Our target is a DUF2187 domain-containing protein from Ligilactobacillus: MKALDVYYLAFKDVTCVTVPSLKFKVGQKIKDSQGDIFEIKSLSTFSGLKARKDVVNLIVQGKFEGDTVNLVEL

Our starting binder is a nanobody, numbered sequentially along its chain: QVQLVESGGGLVQAGGSLRLSCAASGLTVSTYALGWFRQAPGKEREFVAAILFFGILDYADSVKGRFTISRDNSKNTQYLQMNSLKPEDTAVYYCAADRFVSTSSGRSPVYWGQGTQVTVSS

Co-folded model of the target and the binder:
Amino acid sequence: MKALDVYYLAFKDVTCVTVPSLKFKVGQKIKDSQGDIFEIKSLSTFSGLKARKDVVNLIVQGKFEGDTVNLVEL
Amino acid sequence: QVQLVESGGGLVQAGGSLRLSCAASGLTVSTYALGWFRQAPGKEREFVAAILFFGILDYADSVKGRFTISRDNSKNTQYLQMNSLKPEDTAVYYCAADRFVSTSSGRSPVYWGQGTQVTVSS
């Protein structure tokens, strides 16, 4: 699926992948555009009066490349 | 033009407390991820605490329950409250600011302060 945003923080080497899906869970593995595999370490949702409820932020260790997110089947 | 200036370091007895400050200019702290790192002599720089995406707080296991990171947006300043200090907390402490960077937009640099010495005596 396409991510809405992909943000990288260099000082912690972590990426936030924002997706319009609530089906992801901590511990699942996702694949970026380069085929690299990342484990979902945490989830975060937006809050506030105008927050979208169908969007989740996936926090992964490392630099997730591109805007294509594929769930890795076990 | 971006400057981060640490203050509040010094010598303290084990079990004591210090509060480190990091005043920013040339950036707005509310739009950045913020953090503290430390480096003891002969060791690699290690992570201490951060305010990440969406206000998520993260701490190194060695400091959980003793250290608290916070931010005051009106003063453009981040803080590290250090309680129950131990000799192994002795290090130079650096504050950092890292901008959320879209991987399609390229990168901005991580900004670092000059460091402040914290020495914990037994």
């Amino acid at each position: 699926m396409k991510a809405l945003d992909v943000y990288y923080l260099a000082f912690k080497d972590v990426t936030c992948v924002t997706v319009p899906s609530l089906k992801f869970k901590v511990g699942q593995k996702i694949k970026d555009s380069q085929g690299d595999i990342f484990e979902i370490k945490s989830l975060s949702t937006f809050s506030g009066l105008k927050a979208r409820k169908d969007v989740v932020n996936l926090i992964v260790q490392g630099k997730f490349e591109g805007d294509t997110v594929n769930l890795v089947e076990l | 033009q971006v400057q981060l200036v640490e203050s509040g370091g010094g010598l303290v007895q084990a079990g004591g407390s210090l509060r480190l400050s990091c005043a920013a200019s040339g950036l707005t702290v509310s739009t950045y991820a913020l953090g503290w790192f430390r480096q003891a002599p002969g060791k690699e720089r290690e992570f201490v605490a951060a305010i990440l995406f969406f206000g998520i707080l993260d701490y190194a296991d060695s400091v959980k329950g003793r250290f608290t990171i916070s931010r005051d947006n009106s003063k453009n300043t981040q803080y590290l409250q250090m309680n129950s200090l131990k000799p192994e907390d002795t290090a130079v402490y650096y504050c950092a600011a890292d901008r959320f960077v879209s991987t399609s937009s390229g990168r901005s640099p991580v900004y670092w302060g000059q460091g402040t010495q914290v020495t914990v005596s037994s």

Every structure and every effect on binding here is a computational prediction, not a measurement.

We begin by mutating the binder's Asp98 to Trp and Val110 to Trp. Both touch the target's Phe11, and Asp98 also meets its Leu9 and hydrogen-bonds to its backbone at Ala10 and Phe11. If these mutations go in, the target is predicted to find the binder a looser partner. No reliable pose emerges, perhaps because the large rings crowd Phe11 and cannot accept those hydrogen bonds. The starting design remains our baseline, the best design so far.

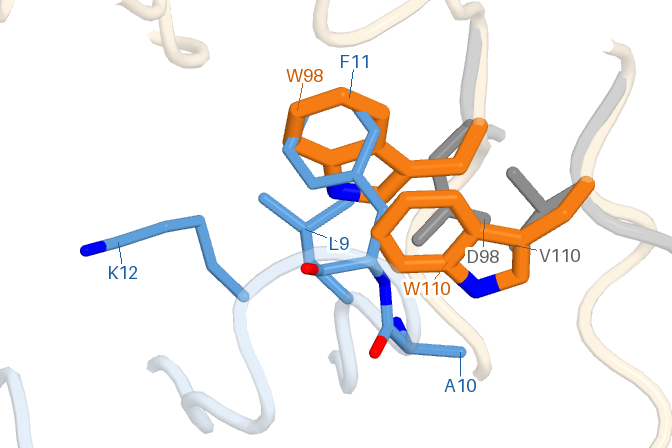
Asp98 to Trp and Val110 to Trp are overlaid on the earlier pose, with old side chains gray, new ones orange, and target residues Leu9 through Lys12 blue. In every panel, a dashed line is a polar contact in that particular model; the description keeps to bonds found in a majority of the models.

Next come Asp58 to Asn and Phe100 to Arg. Asp58 forms a salt bridge with the target's Lys12, while Phe100 rests on its Tyr7 and Leu9. Variant versus baseline, the predicted advantage goes to the baseline. The new contacts are uncertain, but neutralizing the acid or putting a charge beside nonpolar side chains could each be costly.

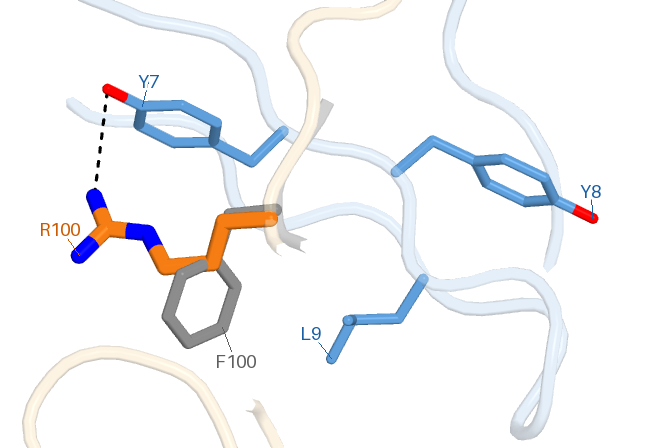
Phe100 to Arg appears beside the target's Tyr7, Tyr8 and Leu9.

Now take Leu34 to Phe, Ala50 to Ile, Phe53 to Trp and Ala96 to Leu. Both alanines sit against the target's Phe11, which Leu34 only grazes, and Phe53 covers the target's Leu9, Val14, Thr15, Cys16 and Ile59. Of the two designs, the better predicted binder is the baseline. The variant cannot be placed with confidence. Every replacement is larger, so overcrowding is plausible.

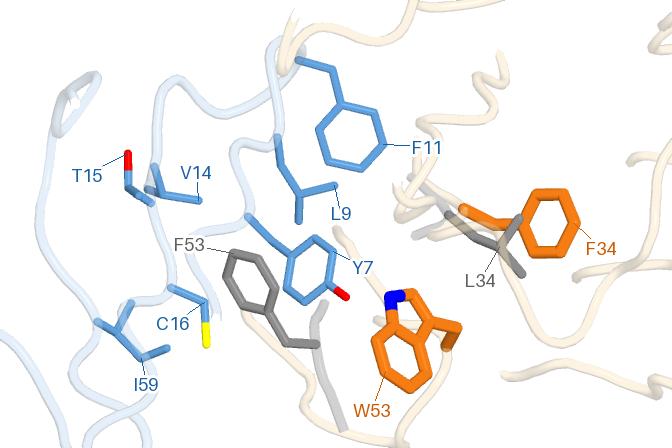
Phe53 to Trp and Leu34 to Phe are overlaid on the earlier pose, near the target's Leu9, Phe11, Cys16 and Ile59.

What about Leu34 to Trp with Gly35 to Ser? Both original residues just brush the target's Phe11. With these mutations, the binder's modelled hold loosens, and its pose is unresolved. Such faint contacts explain little, though the added bulk may disturb the nanobody's own packing.

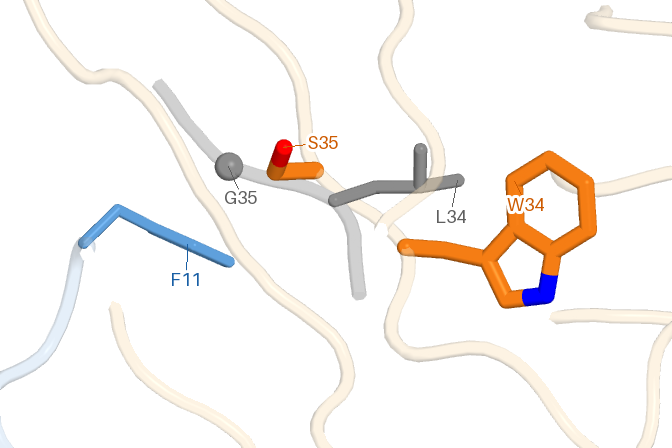
Gly35 to Ser and Leu34 to Trp are shown with the target's Phe11.

We turn to Ala33 to Val and Ala97 to Val. Ala33 lies against the target's Leu9 and Phe11, while Ala97 scarcely reaches that phenylalanine. Should these be adopted, the target is expected to be held more weakly. We get no dependable structure, but there may be little room here for branched side chains.

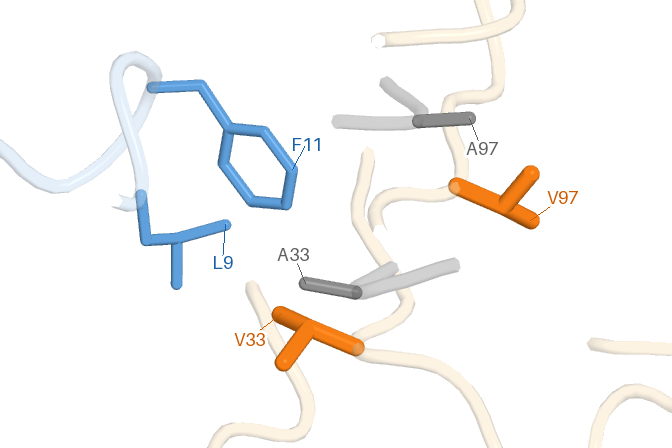
Ala33 to Val and Ala97 to Val appear with the target's Leu9 and Phe11.

Another variant combines Leu34 to Gly, Gly35 to Asn, Asp58 to Gln and Asp98 to Trp. Leu34 and Gly35 skim the target's Phe11, Asp58 pairs with its Lys12, and Asp98 bonds to its backbone. If all this is engineered in, the prediction is a looser partner for the target. The pose is uncertain, and losing both acids is one possible cause.

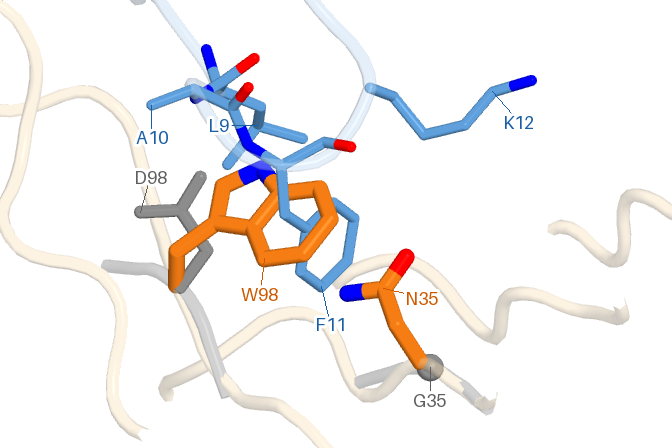
Asp98 to Trp and Gly35 to Asn are overlaid on the earlier pose, beside target residues Leu9 through Lys12.

Consider Phe53 to Ala, Phe54 to Tyr, Val101 to Ser and Arg107 to Asp. Phe53 covers the patch around the target's Val14, and Phe54 meets its Cys16, Phe46 and Asn57. Val101 bonds backbone to backbone with the target's Tyr8, while Arg107 has no lasting partner. In this comparison, the computed advantage lies with the baseline. Without a trustworthy pose, we cannot assign the loss to any one mutation.

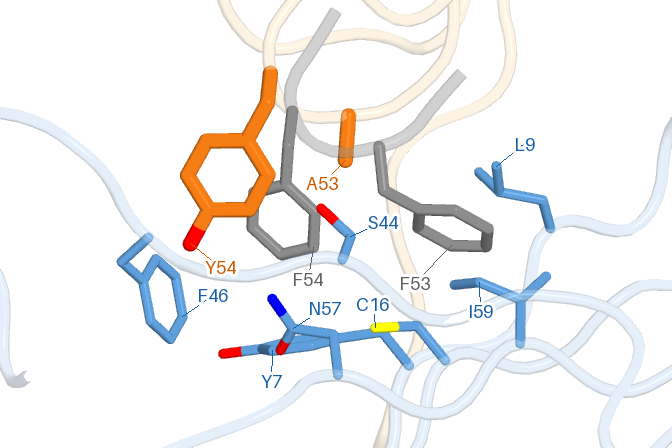
Phe54 to Tyr and Phe53 to Ala are overlaid on the earlier pose, near the target's Leu9, Cys16, Phe46 and Asn57.

Next we have Gly35 to Asp, at the edge of the target's Phe11, and Phe54 to Leu, against its Cys16, Phe46 and Asn57. Between baseline and variant, the better binder is predicted to be the baseline. No clear binding arrangement appears. Burying a charge near Phe11 might hurt, as might removing the ring beside Phe46.

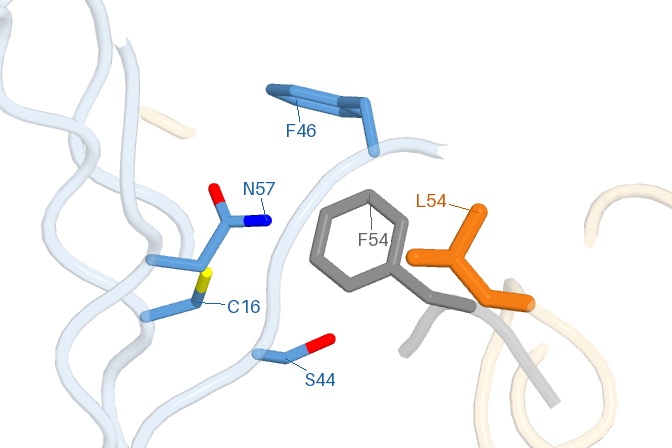
Phe54 to Leu is overlaid on the earlier pose, with the target's Cys16, Ser44, Phe46 and Asn57.

Now try Phe54 to Arg and Phe100 to Leu. The first ring lies on the patch around the target's Phe46, the second on its Tyr7 and Leu9. With this pair, the predicted hold on the target loosens. The placement is unreliable, and although arginine may suit that patch poorly, its effect is not isolated.

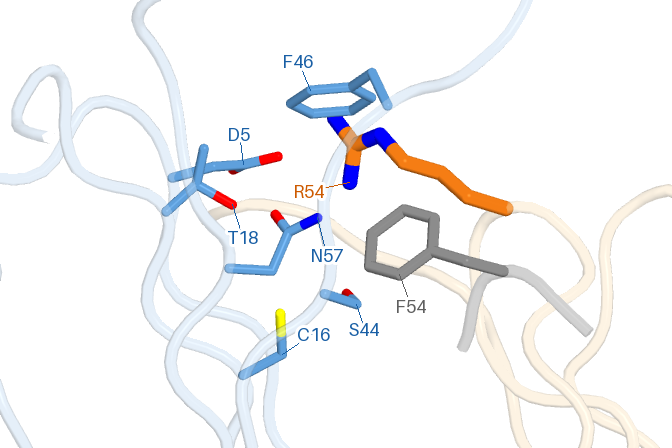
Phe54 to Arg is shown among the target's Asp5, Cys16, Phe46 and Asn57.

Here are Phe54 to Tyr, Asp98 to Glu, Ser102 to Arg and Thr103 to Ser. Phe54 sits by the target's Phe46, Asp98 bonds to its backbone, Ser102 grazes its Val6 and Tyr7, and Thr103 pairs backbones with that valine. Should these be adopted, the target is predicted to be held far more tightly, so this becomes our baseline.

Arg102 now forms a salt bridge with the target's Asp5 and lies against its Tyr7. Ser103 keeps the old contacts and adds backbone-mediated hydrogen bonds with the target's Lys63 and Phe64. Tyr54 and Glu98 keep their predecessors' partners, with Glu98 also pressing on the target's Ala10. Elsewhere, the binder's Ile56 reaches the target's Ser44, while Phe100 leaves its Tyr7. The added polar contacts plausibly help, but the credit belongs to the whole set.

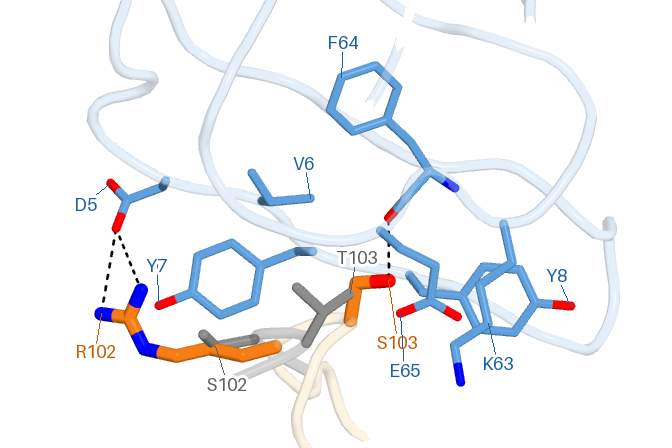
Thr103 to Ser and Ser102 to Arg appear with the target's Asp5, Val6, Tyr7, Lys63 and Phe64.

From there we mutate Tyr54 to Phe and Asp58 to Glu. Tyr54 touches the target's Cys16, Phe46 and Asn57, and Asp58 pairs with its Lys12. If these go in, the target is expected to find a looser partner, so the baseline stays. Both replacements keep the same partners, which leaves the loss unexplained by the contacts.

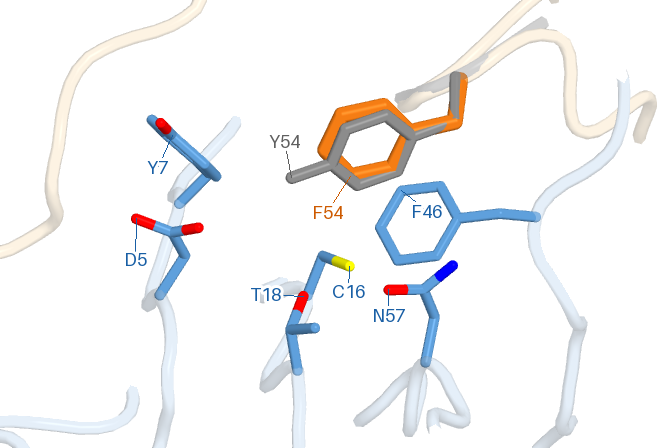
Tyr54 to Phe is shown near the target's Asp5, Cys16, Phe46 and Asn57.

Next come Phe53 to Val and Ser105 to Glu. Phe53 now spans the target's Tyr7, Leu9, Val14, Thr15, Cys16 and Ile59, while Ser105 makes no persistent contact. Against the baseline, the predicted advantage goes to the variant, and we carry both mutations forward.

Val53 touches only the target's Tyr7 and Cys16, and Glu105 finds no regular partner. Tyr54 trades its contact with the target's Cys16 for a hydrogen bond to its Asp5, while the binder's Ile56 and Phe100 gain the target's Asn57 and Tyr7, respectively. The binder also loses Ala96's packing and Val101's backbone bond. A smaller residue at 53 may let its neighbours settle better, though Glu105 could contribute too.

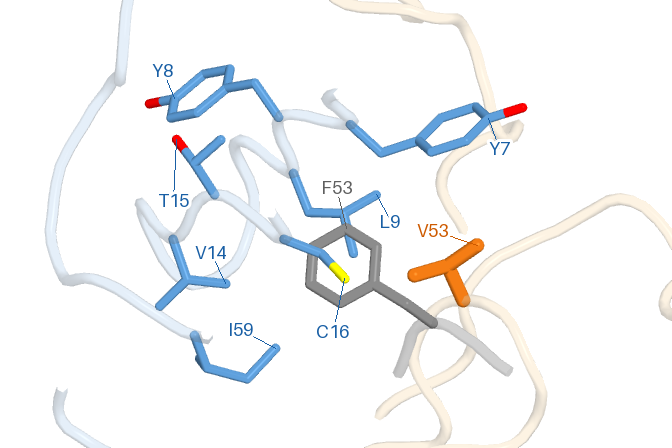
Phe53 to Val appears among the target's Tyr7, Leu9, Val14, Cys16 and Ile59.

Now take Ala33 to Tyr and Asp58 to Tyr. The alanine fits against the target's Leu9 and Phe11, and the aspartate pairs with its Lys12. Of the two designs, the better predicted binder is the baseline, by a wide margin. The variant has no convincing pose, possibly because it both crowds Phe11 and gives up the salt bridge.

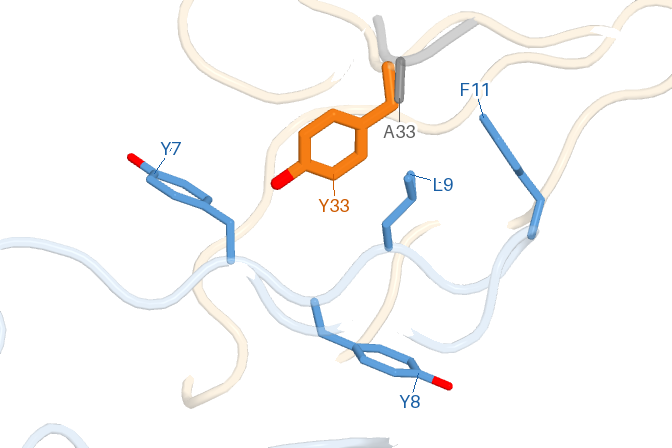
Ala33 to Tyr is shown with the target's Tyr7, Tyr8, Leu9 and Phe11.

What about Ala50 to Val and Val101 to Thr? Ala50 meets the target's Phe11, and Val101 now only skims its Tyr7 and Tyr8. With these mutations, the modelled hold loosens greatly. Val50 still touches Phe11, and Thr101 makes only glancing contacts. The binder's Leu52 leaves Phe11 and, along with Ile56, gains the target's Ile59. Its Val110 loses the target's Ala10, and its Arg107 is no longer near the target's Lys63. Extra bulk at 50 may be shifting the fit around Phe11.

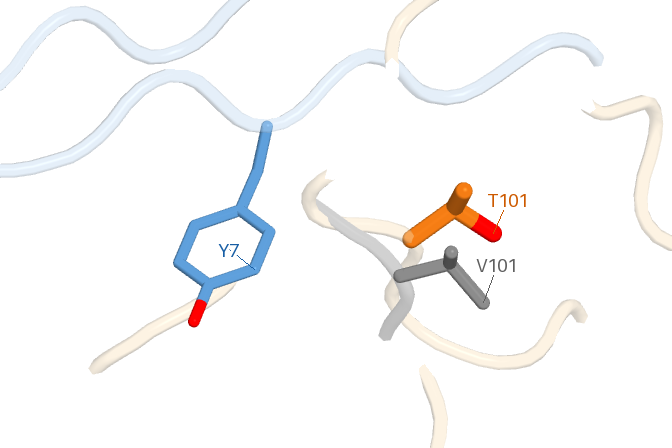
Val101 to Thr appears beside the target's Tyr7.

We move to Leu52 to Phe and Arg102 to Leu. Leu52 rests on the target's Leu9 and Phe11, and Arg102 engages its Asp5 and Tyr7. Should we adopt these, the target is predicted to be held far more weakly. The pose is unresolved, but leucine cannot form the salt bridge, and phenylalanine may be too large at 52.

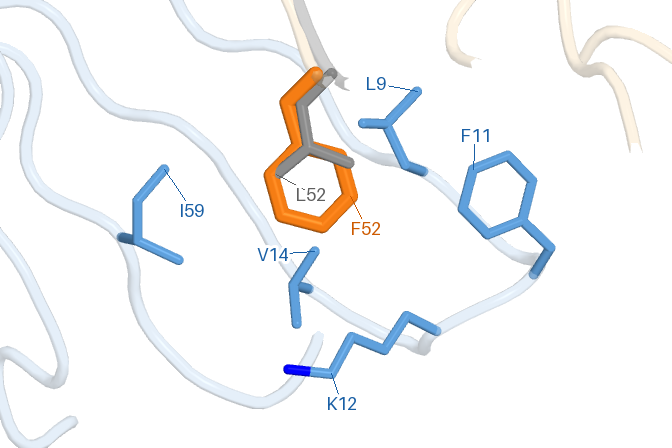
Leu52 to Phe is shown among the target's Leu9, Phe11, Lys12, Val14 and Ile59.

Consider Gly35 to Pro, Asp58 to Pro, Val101 to Phe and Arg102 to Pro. Gly35 and Val101 touch the target lightly, while Asp58 and Arg102 pair with its Lys12 and Asp5. If these are built in, the target is expected to find a far looser partner. No credible pose results. The charges behind those salt bridges are gone, and the prolines may also distort the binder's backbone.

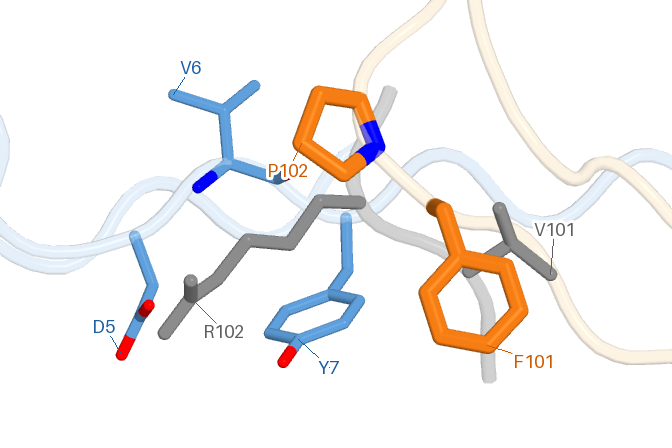
Arg102 to Pro and Val101 to Phe are overlaid on the earlier pose, beside the target's Asp5, Val6 and Tyr7.

Now we mutate Tyr32 to His and Phe100 to Leu. Tyr32 has no consistent contact with the target, and Phe100 lies on its Tyr7 and Leu9. Variant versus baseline, the computed advantage goes to the variant, and we keep both mutations. Leu100 retains only Tyr7, and His32 still lacks a steady partner, so the contacts do not explain the gain. Leu100 also appeared in a weaker variant alongside Arg54, suggesting that the arginine or the earlier background was at fault there.

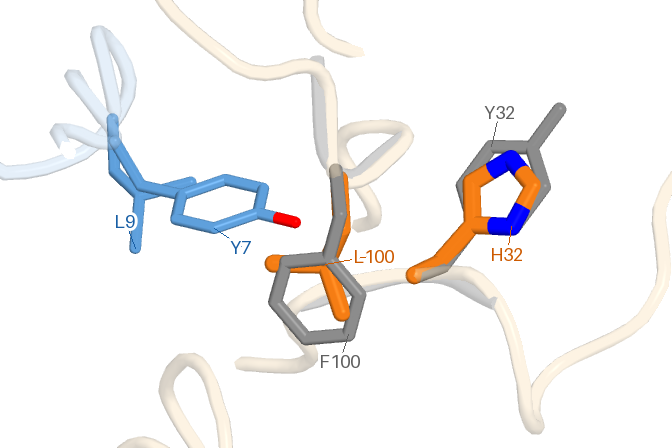
Phe100 to Leu and Tyr32 to His appear with the target's Tyr7 and Leu9.

That gives our best design overall, predicted to bind far better than the start: QVQLVESGGGLVQAGGSLRLSCAASGLTVSTHALGWFRQAPGKEREFVAAILVYGILDYADSVKGRFTISRDNSKNTQYLQMNSLKPEDTAVYYCAAERLVRSSEGRSPVYWGQGTQVTVSS

It carries Tyr32 to His, Phe53 to Val, Phe54 to Tyr, Asp98 to Glu, Phe100 to Leu, Ser102 to Arg, Thr103 to Ser and Ser105 to Glu.

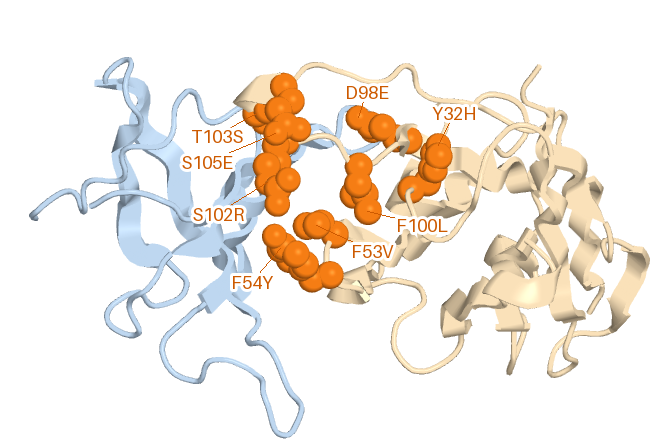
The whole final complex shows the target in pale blue and the binder in pale orange, with side chains that differ from the start as orange spheres.

So what does this target want? The predictions favor a snug, nonpolar pocket for its Phe11, built from the binder's Ala33, Phe37, Ala50, Leu52 and Val110. They favor Asp58 opposite the target's Lys12, Glu98 bonding to its backbone at Ala10 and Phe11, and Arg102 reaching its Asp5 and Tyr7. They also favor a small Ser103 pairing backbones with the target's Val6, and Tyr54 offering a ring to its Phe46 and a hydrogen bond to its Asp5. At binder positions 53 and 100, the modest hydrophobic side chains of valine and leucine suffice against the target's Tyr7.

Because the mutations always come in groups, each preference is an inference. With that caution, the predictions argue against adding bulk around the target's Phe11, removing the binder's charges at 58, 98 or 102, and putting prolines into its contact loops.